Nineteen-odd atoms at a time: side chains of a nanobody on a DUF86 domain surface

Let's begin with the surface the binder covers. It is mostly helical, with a few loop residues at its edge, and it is mixed in character. Greasy side chains sit beside polar ones, there is a tryptophan next to a glycine, and several glutamates give part of the patch a negative charge. The protein is a DUF86 domain-containing protein from Planctomycetota, and the sequence shown may be only one domain of it.

Target sequence: MQPETRKFLYDVFQACEGLLEFTEGKNLADYKAELLLRSGVERQLMIIGEALSQAEKIDSNISNTISNIRQIVNLRNVIVHGYSTIENETIWGILQEHVPKLHEQVKILLGK

The binder was a nanobody of 112 residues, numbered here straight along the chain rather than by an antibody scheme.

Starting binder sequence: EVQLVESGGGLVQAGGSLRLSCVASGITYDPILQAWYRQPPGNERDWVATIVGGGPYYADSVKGRFTVSRDNAKNTLYLQMNSLEPEDTATYYCWDNSDNIWGQGTLVTVSS

A model of the two together, with the target as the first chain:
């Protein structure tokens, strides 16, 4: 794995860890009520999309482990400049279902 | 190229039921996020339901009456609408997060 690819995957890993920490002990009602939490989550999802896009450009083989990589990168399309129109319920679903899976996939690629 | 085509709309009396279908063609990936939206006459497009790995999410106005589901073998997203009310009258659209793709819509008219 090239050092640059590893750096981007580490950025994804750290963003996933942040998301898991931010949402620990929270539920959908908390997410809907807490502007700071929503803002932090949106920022981390944007970081994930950008870092994965860069890692894939350098090493397309990461898609063998991260099978939905293009769909994850494309989440940026619904989170734009903090003016996202995507529903809080939908982002919450992404946090519950896809962030933990991505976190484990990136751990595998990093050899952790 | 991904295309979404909605069907199943029509005229129905209040209290009735309809099942909408959204067939996706040209999909070469597993969808992670799909949704139904509706646009009542003369109004903005409103979120109806989202399907994401951990289960469906619904707008409060349709919870308990509408059910979103997906048949992956047919690449088809469904919306079962029960106990329809005149306020449910709208053009219904399906949406996929990959490349922010929308269908052309199917009209549902609920008469009193």
């Amino acid at each position: 794995m090239q050092p640059e690819t590893r750096k981007f995957l580490y950025d994804v890993f750290q963003a996933c860890e942040g998301l898991l920490e931010f949402t620990e002990g929270k539920n959908l009602a908390d997410y809907k009520a807490e502007l700071l939490l929503r803002s932090g989550v949106e920022r981390q999802l944007m970081i994930i999309g950008e870092a994965l896009s860069q890692a894939e450009k350098i090493d397309s083989n990461i898609s063998n482990t991260i099978s939905n990589i293009r769909q994850i990168v494309n989440l940026r399309n619904v989170i734009v400049h903090g003016y996202s129109t995507i529903e809080n319920e939908t982002i919450w679903g992404i946090l519950q279902e896809h962030v933990p899976k991505l976190h484990e996939q990136v751990k595998i690629l990093l050899g952790k | 190229e991904v295309q979404l085509v909605e069907s199943g709309g029509g005229l129905v009396q209040a209290g009735g039921s309809l099942r909408l279908s959204c067939v996706a063609s040209g999909i070469t990936y597993d969808p992670i996020l799909q949704a139904w939206y509706r646009q009542p006459p003369g109004n903005e497009r409103d979120w109806v339901a989202t399907i994401v790995g951990g289960g469906p999410y619904y707008a409060d106005s349709v919870k308990g009456r509408f059910t979103v589901s997906r048949d992956n073998a047919k690449n088809t997203l469904y919306l079962q609408m029960n106990s329809l009310e005149p306020e449910d009258t709208a053009t219904y659209y399906c949406w996929d997060n990959s490349d922010n793709i929308w269908g052309q819509g199917t009209l549902v008219t609920v008469s009193s």

In the starting model, all three of the binder's variable loops (the CDRs) touched the target. In CDR1, the binder's Ile32 lay against the target's Asn68, Gln71, Ile72 and His98, and Leu33 met Thr90. In CDR2, Thr50 hydrogen-bonded to Thr90, Val52 met Gly93, and Tyr57 spread over Leu28, Glu89, Trp92 and Gly93. In CDR3, Trp95 contacted Val78, and the side chain of Asn97 hydrogen-bonded to the backbone of Gln71. From the framework, Tyr37 hydrogen-bonded to Glu87, while Trp47 lay against Glu87 and Glu89.

The structures and the outcomes alike were computed: a structure prediction model's own scoring of the interface, not a laboratory assay, was used to judge each change in binding. Each mutant was compared with the best design so far, which I'll call the baseline.

1. Consider Tyr57Leu, in CDR2. Relative to the baseline, the predicted affinity of this binder for the target was greatly lowered. The original tyrosine had touched the target's Leu28, Glu89, Trp92 and Gly93. The model could not place the new leucine with confidence, so no replacement contacts can be read. Leucine is greasy but has no aromatic ring, which may be why it could not stand in for tyrosine here. The baseline was unchanged.

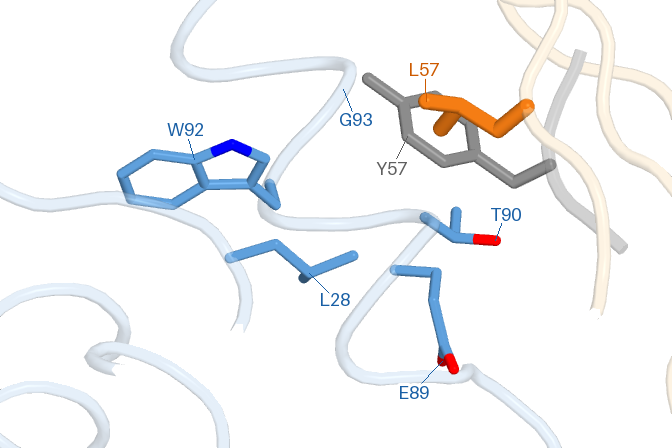
Close-up of Tyr57Leu, with the old side chain in gray, the new one in orange and the target's Leu28, Glu89, Thr90, Trp92 and Gly93 in blue. Dashes in these pictures mark polar contacts in a single prediction; the discussion ignores those that don't recur across predictions.

2. What Tyr57Trp produced, where the target is concerned, was much weaker predicted binding. This substitution kept an aromatic ring at the same CDR2 position, facing the same four target residues, yet the model again gave no trustworthy placement for the new side chain. Tryptophan is bulkier than tyrosine, so size may have been the difficulty. If so, aromatic character alone was not enough at this position. The starting design remained the baseline.

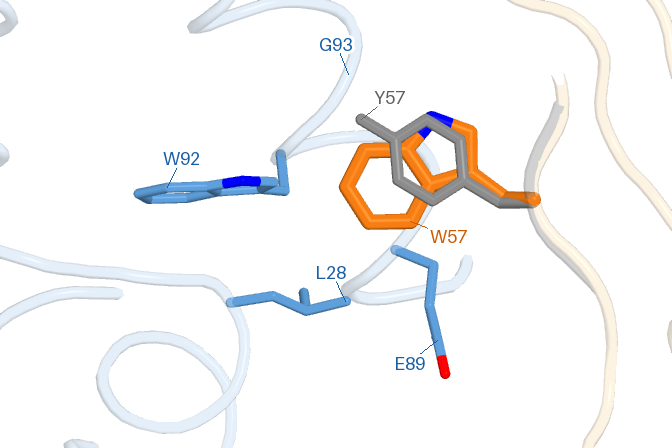
Close-up of Tyr57Trp, laid onto the earlier design's pose, with the target's Leu28, Glu89, Trp92 and Gly93.

3. After Thr50Tyr, also in CDR2, the predicted affinity for the target was far lower. In the baseline, Thr50 both hydrogen-bonded to the target's Thr90 and lay against it. Tyrosine also carries a hydroxyl group, but it is a much larger residue, and its position in the complex could not be modelled reliably. The likeliest reading is that the extra bulk did not suit a spot filled by a small side chain. The substitution was dropped.

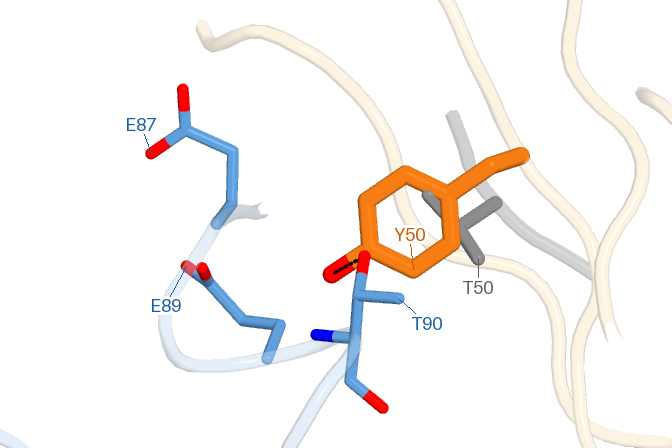
Close-up of Thr50Tyr, with the target's Glu87, Glu89 and Thr90.

4. Consider Tyr57Asn. Relative to the baseline, the affinity of this mutant for the target was predicted to be greatly lowered. Tyrosine's contacts with the target's Leu28, Glu89, Trp92 and Gly93 were again the ones at stake, and the asparagine had no dependable position in the model. Asparagine is small and polar, so it probably offered too little surface to cover that mostly nonpolar group. The baseline still carried Tyr57.

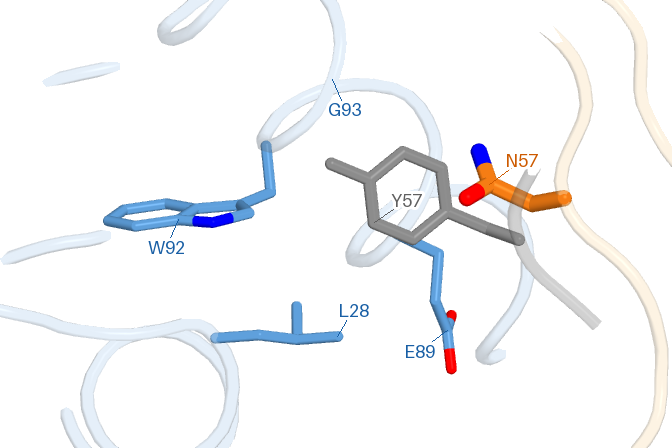
Close-up of Tyr57Asn, with the target's Leu28, Glu89, Trp92 and Gly93.

5. What Val52His produced, where the target is concerned, was weaker predicted binding, a plain loss though not among the largest. Val52 belongs to CDR2, and in the baseline it rested on the target's Gly93. The model left the histidine's placement uncertain. Histidine is larger and more polar than valine, and that may have made it a poor match for a contact with bare glycine. Valine was kept.

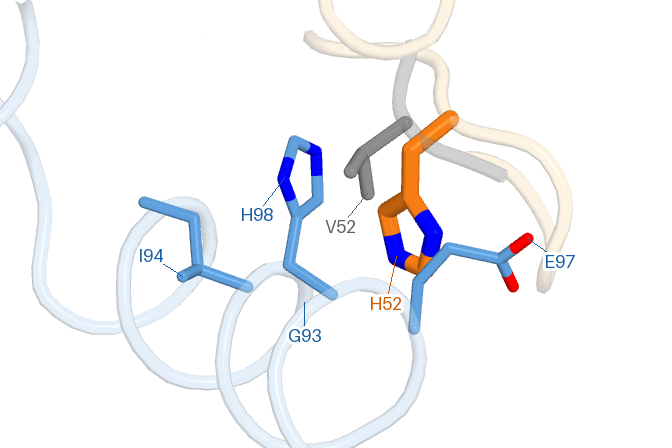
Close-up of Val52His, with the target's Gly93, Ile94, Glu97 and His98.

6. After Tyr57Ile, the predicted affinity for the target was much lower. This mutant put a branched, greasy side chain where tyrosine had reached the target's Leu28, Glu89, Trp92 and Gly93. No reliable pose emerged for the isoleucine. Like leucine, it is nonpolar but lacks a ring, so greasiness by itself does not seem to meet the need at position 57. The baseline did not move.

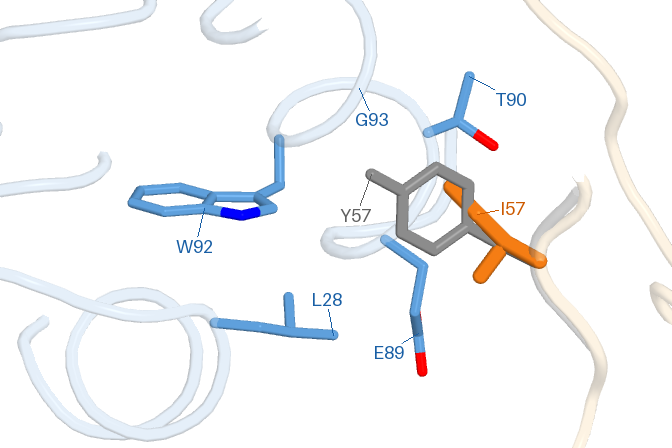
Close-up of Tyr57Ile, laid onto the earlier design's pose, with the target's Leu28, Glu89, Thr90, Trp92 and Gly93.

7. Consider Gly53Asp, in CDR2. Relative to the baseline, the predicted affinity for the target was greatly lowered. The glycine had made only slight contact with the target's Glu97 and His98, so there was little interaction to lose. The aspartate's position was too uncertain to interpret. It brought both bulk and a negative charge towards a glutamate, and either could have hurt. Gly53 stayed in the baseline.

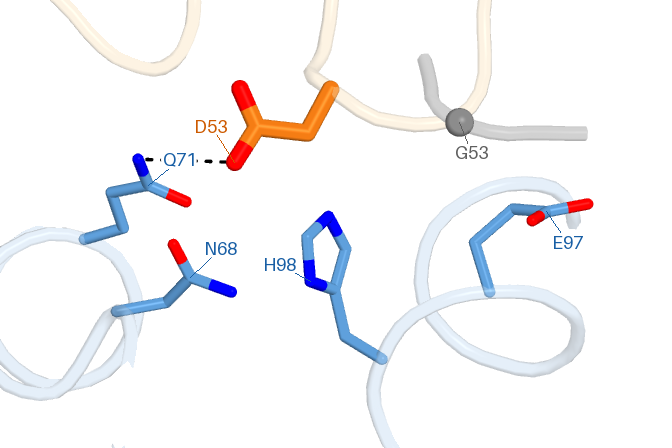
Close-up of Gly53Asp, with the target's Asn68, Gln71, Glu97 and His98.

8. What Asn97Leu produced, where the target is concerned, was tighter predicted binding. This CDR3 substitution gave up the asparagine side chain's hydrogen bond to the backbone of the target's Gln71. In its place, leucine lay against Gln71, Asn74 and Leu75. Elsewhere, the binder's Ser98 gained a hydrogen bond and contact with Gln71, and the backbone of Ile32 gained a hydrogen bond to the same residue. Leucine's greasy contact with Leu75 may have helped. Asn97Leu was carried forward as part of the new baseline.

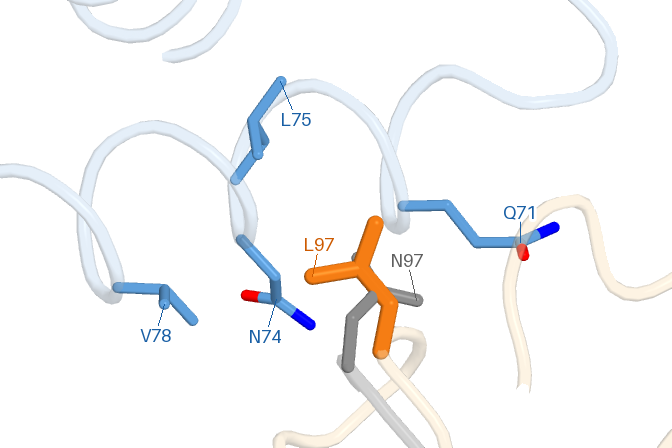
Close-up of Asn97Leu, with the target's Gln71, Asn74, Leu75 and Val78.

9. After Tyr57Gln, tested in the Leu97 background, the predicted affinity for the target was far lower. In this baseline, Tyr57 touched the target's Leu28, Glu89 and Gly93. Glutamine is longer than asparagine and still polar, but the model could not settle where it belonged. Its lack of an aromatic ring is again a plausible reason. The baseline kept both Tyr57 and Leu97.

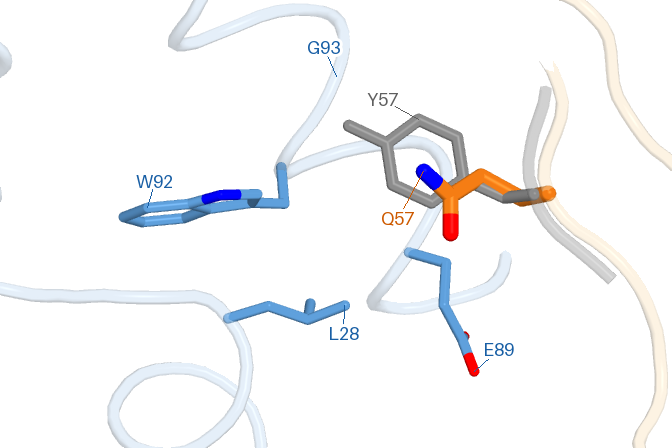
Close-up of Tyr57Gln, with the target's Leu28, Glu89, Trp92 and Gly93.

10. Consider Ser98Thr, in CDR3. Relative to the baseline, the predicted affinity for the target was neither raised nor lowered to any clear degree. Serine had hydrogen-bonded to the target's Gln71 and lain against it, with a backbone hydrogen bond to Asn74. Threonine kept the Gln71 contact and the backbone bond but lost the hydrogen bond to Gln71, while the neighbouring Leu97 picked up Val78. The two residues are chemically close, which fits the small effect. Serine was retained.

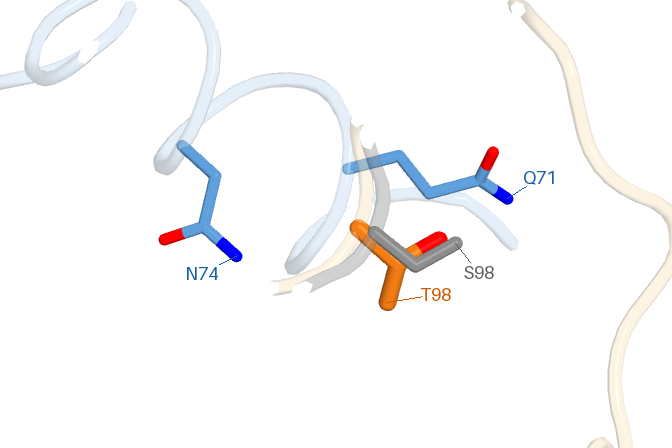
Close-up of Ser98Thr, with the target's Gln71 and Asn74.

11. What Gly53Tyr produced, where the target is concerned, was much weaker predicted binding. As before, the CDR2 glycine only grazed the target's Glu97 and His98, and the model gave no dependable position for what replaced it. Tyrosine carries no negative charge, so charge cannot explain this loss as it might for aspartate. Added bulk could account for both. The baseline was left alone.

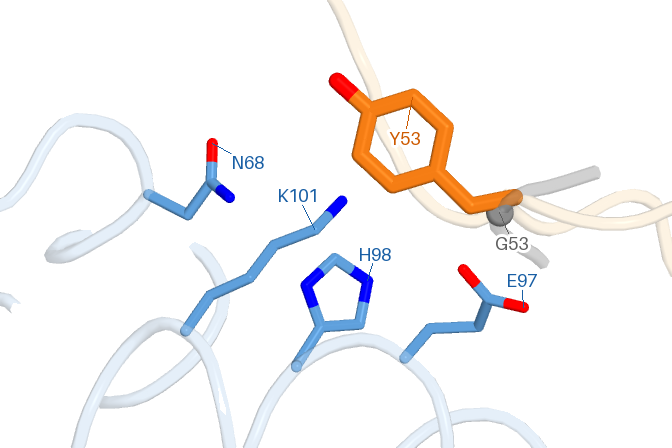
Close-up of Gly53Tyr, with the target's Asn68, Glu97, His98 and Lys101.

12. After Leu33Arg, in CDR1, the predicted affinity for the target was far lower. Leu33 had lain against the target's Thr90. The arginine could not be placed with confidence, so its new surroundings are unknown. Exchanging a greasy side chain for a long, charged one probably cost more than any new attraction could repay. Leu33 remained in the baseline.

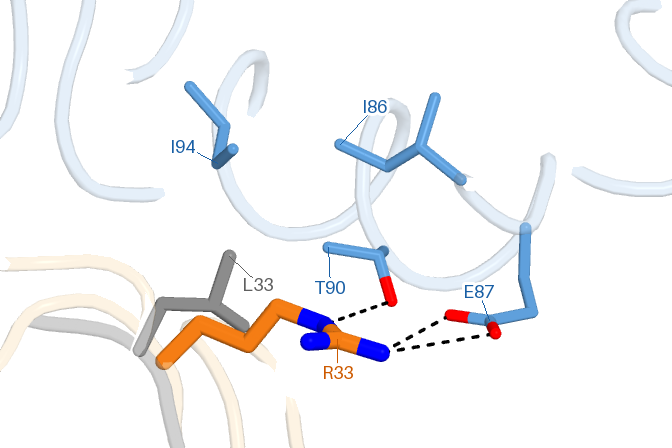
Close-up of Leu33Arg, with the target's Ile86, Glu87, Thr90 and Ile94.

13. Consider Gly55Arg, in CDR2. Relative to the baseline, the predicted affinity for the target was raised. The glycine had no lasting contact with the target. The arginine formed a salt bridge with the target's Glu97, and the binder's Val52 gained contact with that same glutamate. Pairing a positive charge with a negative one is the simplest explanation for the gain. Gly55Arg joined Asn97Leu in the new baseline.

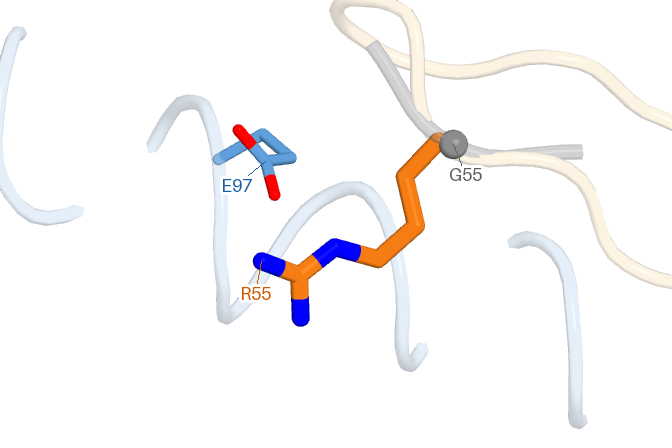
Close-up of Gly55Arg, with the target's Glu97.

14. What Ile32Leu produced, where the target is concerned, was essentially unaltered predicted binding. In the baseline, this CDR1 isoleucine touched the target's Asn68, Gln71 and His98, and its backbone hydrogen-bonded to Gln71 and His98. Leucine kept both backbone bonds and lost only the contact with Asn68. The two side chains are equal in size and similarly greasy, which suits a near-neutral result. The baseline kept isoleucine.

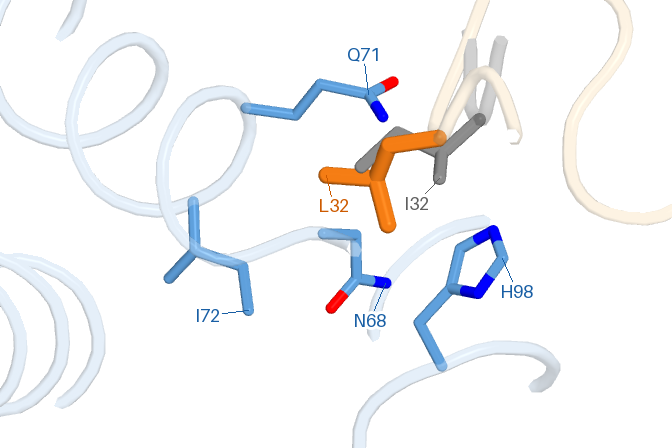
Close-up of Ile32Leu, with the target's Asn68, Gln71, Ile72 and His98.

15. After Ser98Thr, tried again now that Arg55 was present, the predicted affinity for the target was about the same. Serine had hydrogen-bonded to the target's Gln71 and lain against it. Threonine kept the contact, lost that hydrogen bond, and gained a backbone hydrogen bond to Asn74. One bond gone and another made may have roughly cancelled out. Serine stayed in the baseline.

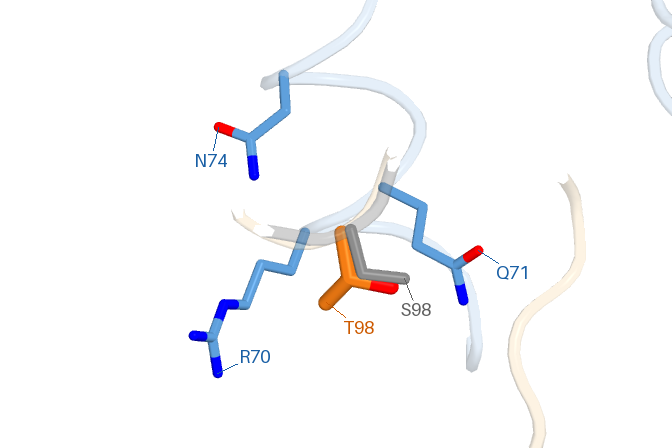
Close-up of Ser98Thr, with the target's Arg70, Gln71 and Asn74.

16. Consider Ile32His. Relative to the baseline, the predicted affinity for the target was neither clearly raised nor clearly lowered. On paper, this mutant lost a good deal: histidine touched only the target's His98, and both backbone hydrogen bonds, to Gln71 and His98, were gone. Tyr29 also left Gln71, and Val52 left Ile94, while Leu97 gained Asn74. These contacts don't explain why the prediction held steady. The substitution was not carried forward.

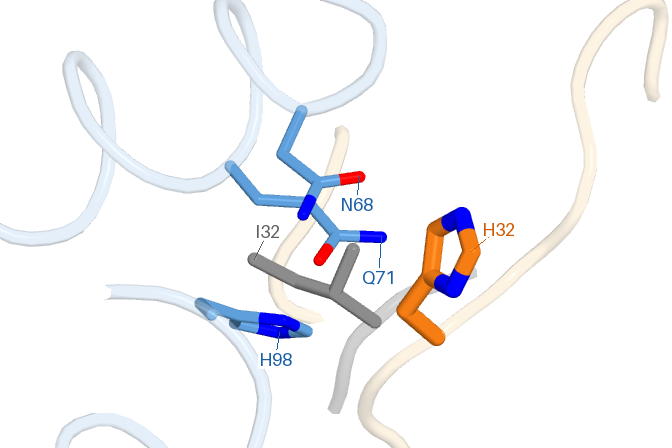
Close-up of Ile32His, with the target's Asn68, Gln71 and His98.

17. What Ile32Phe produced, where the target is concerned, was tighter predicted binding. Phenylalanine touched the target's Asn68, Gln71, Ile72 and His98, adding Ile72 to the isoleucine's set. The backbone bond to His98 survived, but the one to Gln71 did not. Elsewhere, Asn100 gained Val78 and Tyr29 lost Gln71. A larger, greasy aromatic side chain may simply have covered more of this patch. Ile32Phe entered the baseline beside Leu97 and Arg55.

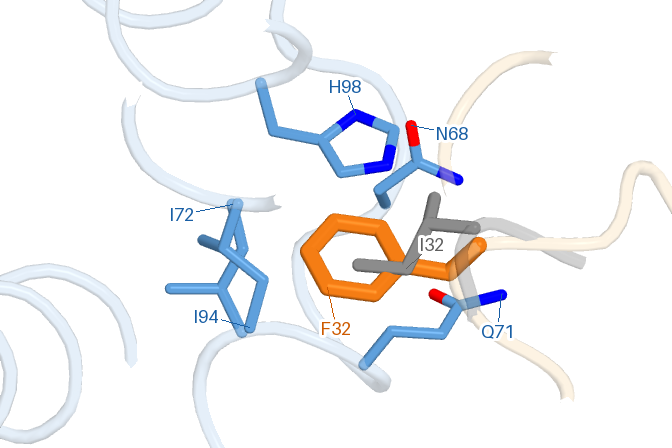
Close-up of Ile32Phe, with the target's Asn68, Gln71, Ile72, Ile94 and His98.

18. After Asn100Ile, in CDR3, the predicted affinity for the target was about the same. Asn100 had touched the target's Val78. Isoleucine kept that contact and added Asn74, yet the extra contact brought no clear predicted benefit, and the contacts alone don't say why. Asparagine was kept in the baseline.

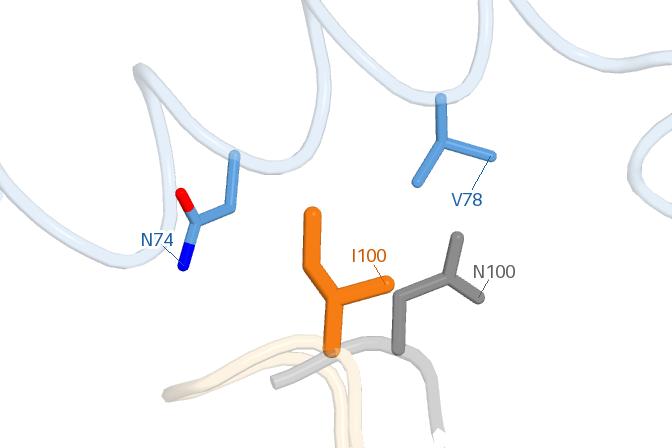
Close-up of Asn100Ile, with the target's Asn74 and Val78.

19. Consider Val52Ile. Relative to the baseline, the predicted affinity for the target was lowered. Valine had touched the target's Gly93, Ile94 and Glu97. Isoleucine held on to Gly93 and Glu97 but exchanged Ile94 for Thr90. Around it, Arg55 lost its packing contact with Glu97, and Asn100 lost Val78. Isoleucine is only slightly larger than valine, but that extra size may have disturbed a close fit. Val52 was kept.

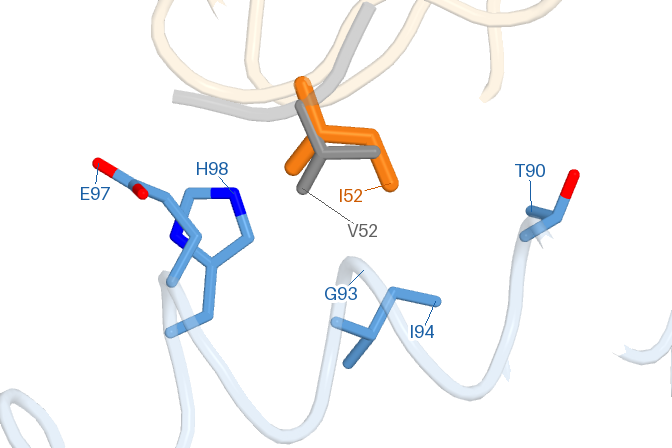
Close-up of Val52Ile, with the target's Thr90, Gly93, Ile94, Glu97 and His98.

The best design overall was therefore the starting nanobody with three substitutions, Asn97Leu, Gly55Arg and Ile32Phe. Its predicted binding was far better than that of the start.

Final binder sequence: EVQLVESGGGLVQAGGSLRLSCVASGITYDPFLQAWYRQPPGNERDWVATIVGGRPYYADSVKGRFTVSRDNAKNTLYLQMNSLEPEDTATYYCWDLSDNIWGQGTLVTVSS

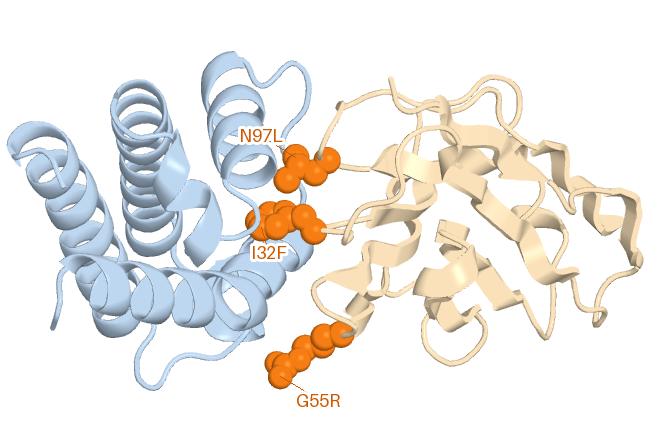
The whole final complex, with the target in pale blue, the binder in pale orange and the side chains that differ from the start as orange spheres.

So what does this target want from a binder? The predictions favor keeping tyrosine at position 57, against the target's Glu89, Trp92 and Gly93. Leucine, isoleucine, asparagine, glutamine and even tryptophan all cost a great deal there. They also favor small side chains nearby in CDR2: threonine at 50, beside Thr90, and valine at 52, beside Gly93, Ile94 and Glu97. Gly53 is best left bare, since both aspartate and tyrosine did badly.

Charge appears to pay where it has a partner. Arg55 faces the target's Glu97, while arginine at position 33, in place of a greasy leucine beside Thr90, was strongly disfavored.

Position 32 was more forgiving. Leucine and histidine changed little, and phenylalanine was the one predicted to help, over Asn68, Gln71, Ile72 and His98. In CDR3, a greasy leucine at 97 was favored over asparagine, although neighbouring contacts shifted with it, so the leucine's own contacts may not be the whole story. Serine or threonine served about equally at 98, as did asparagine or isoleucine at 100.

For a next design, the predictions favor holding the tyrosine and the small CDR2 residues fixed, matching the target's glutamates with positive charge where there is room, and placing greasy or aromatic side chains over the patch around Ile72 and Leu75. Whether any of these designs truly binds is still unknown.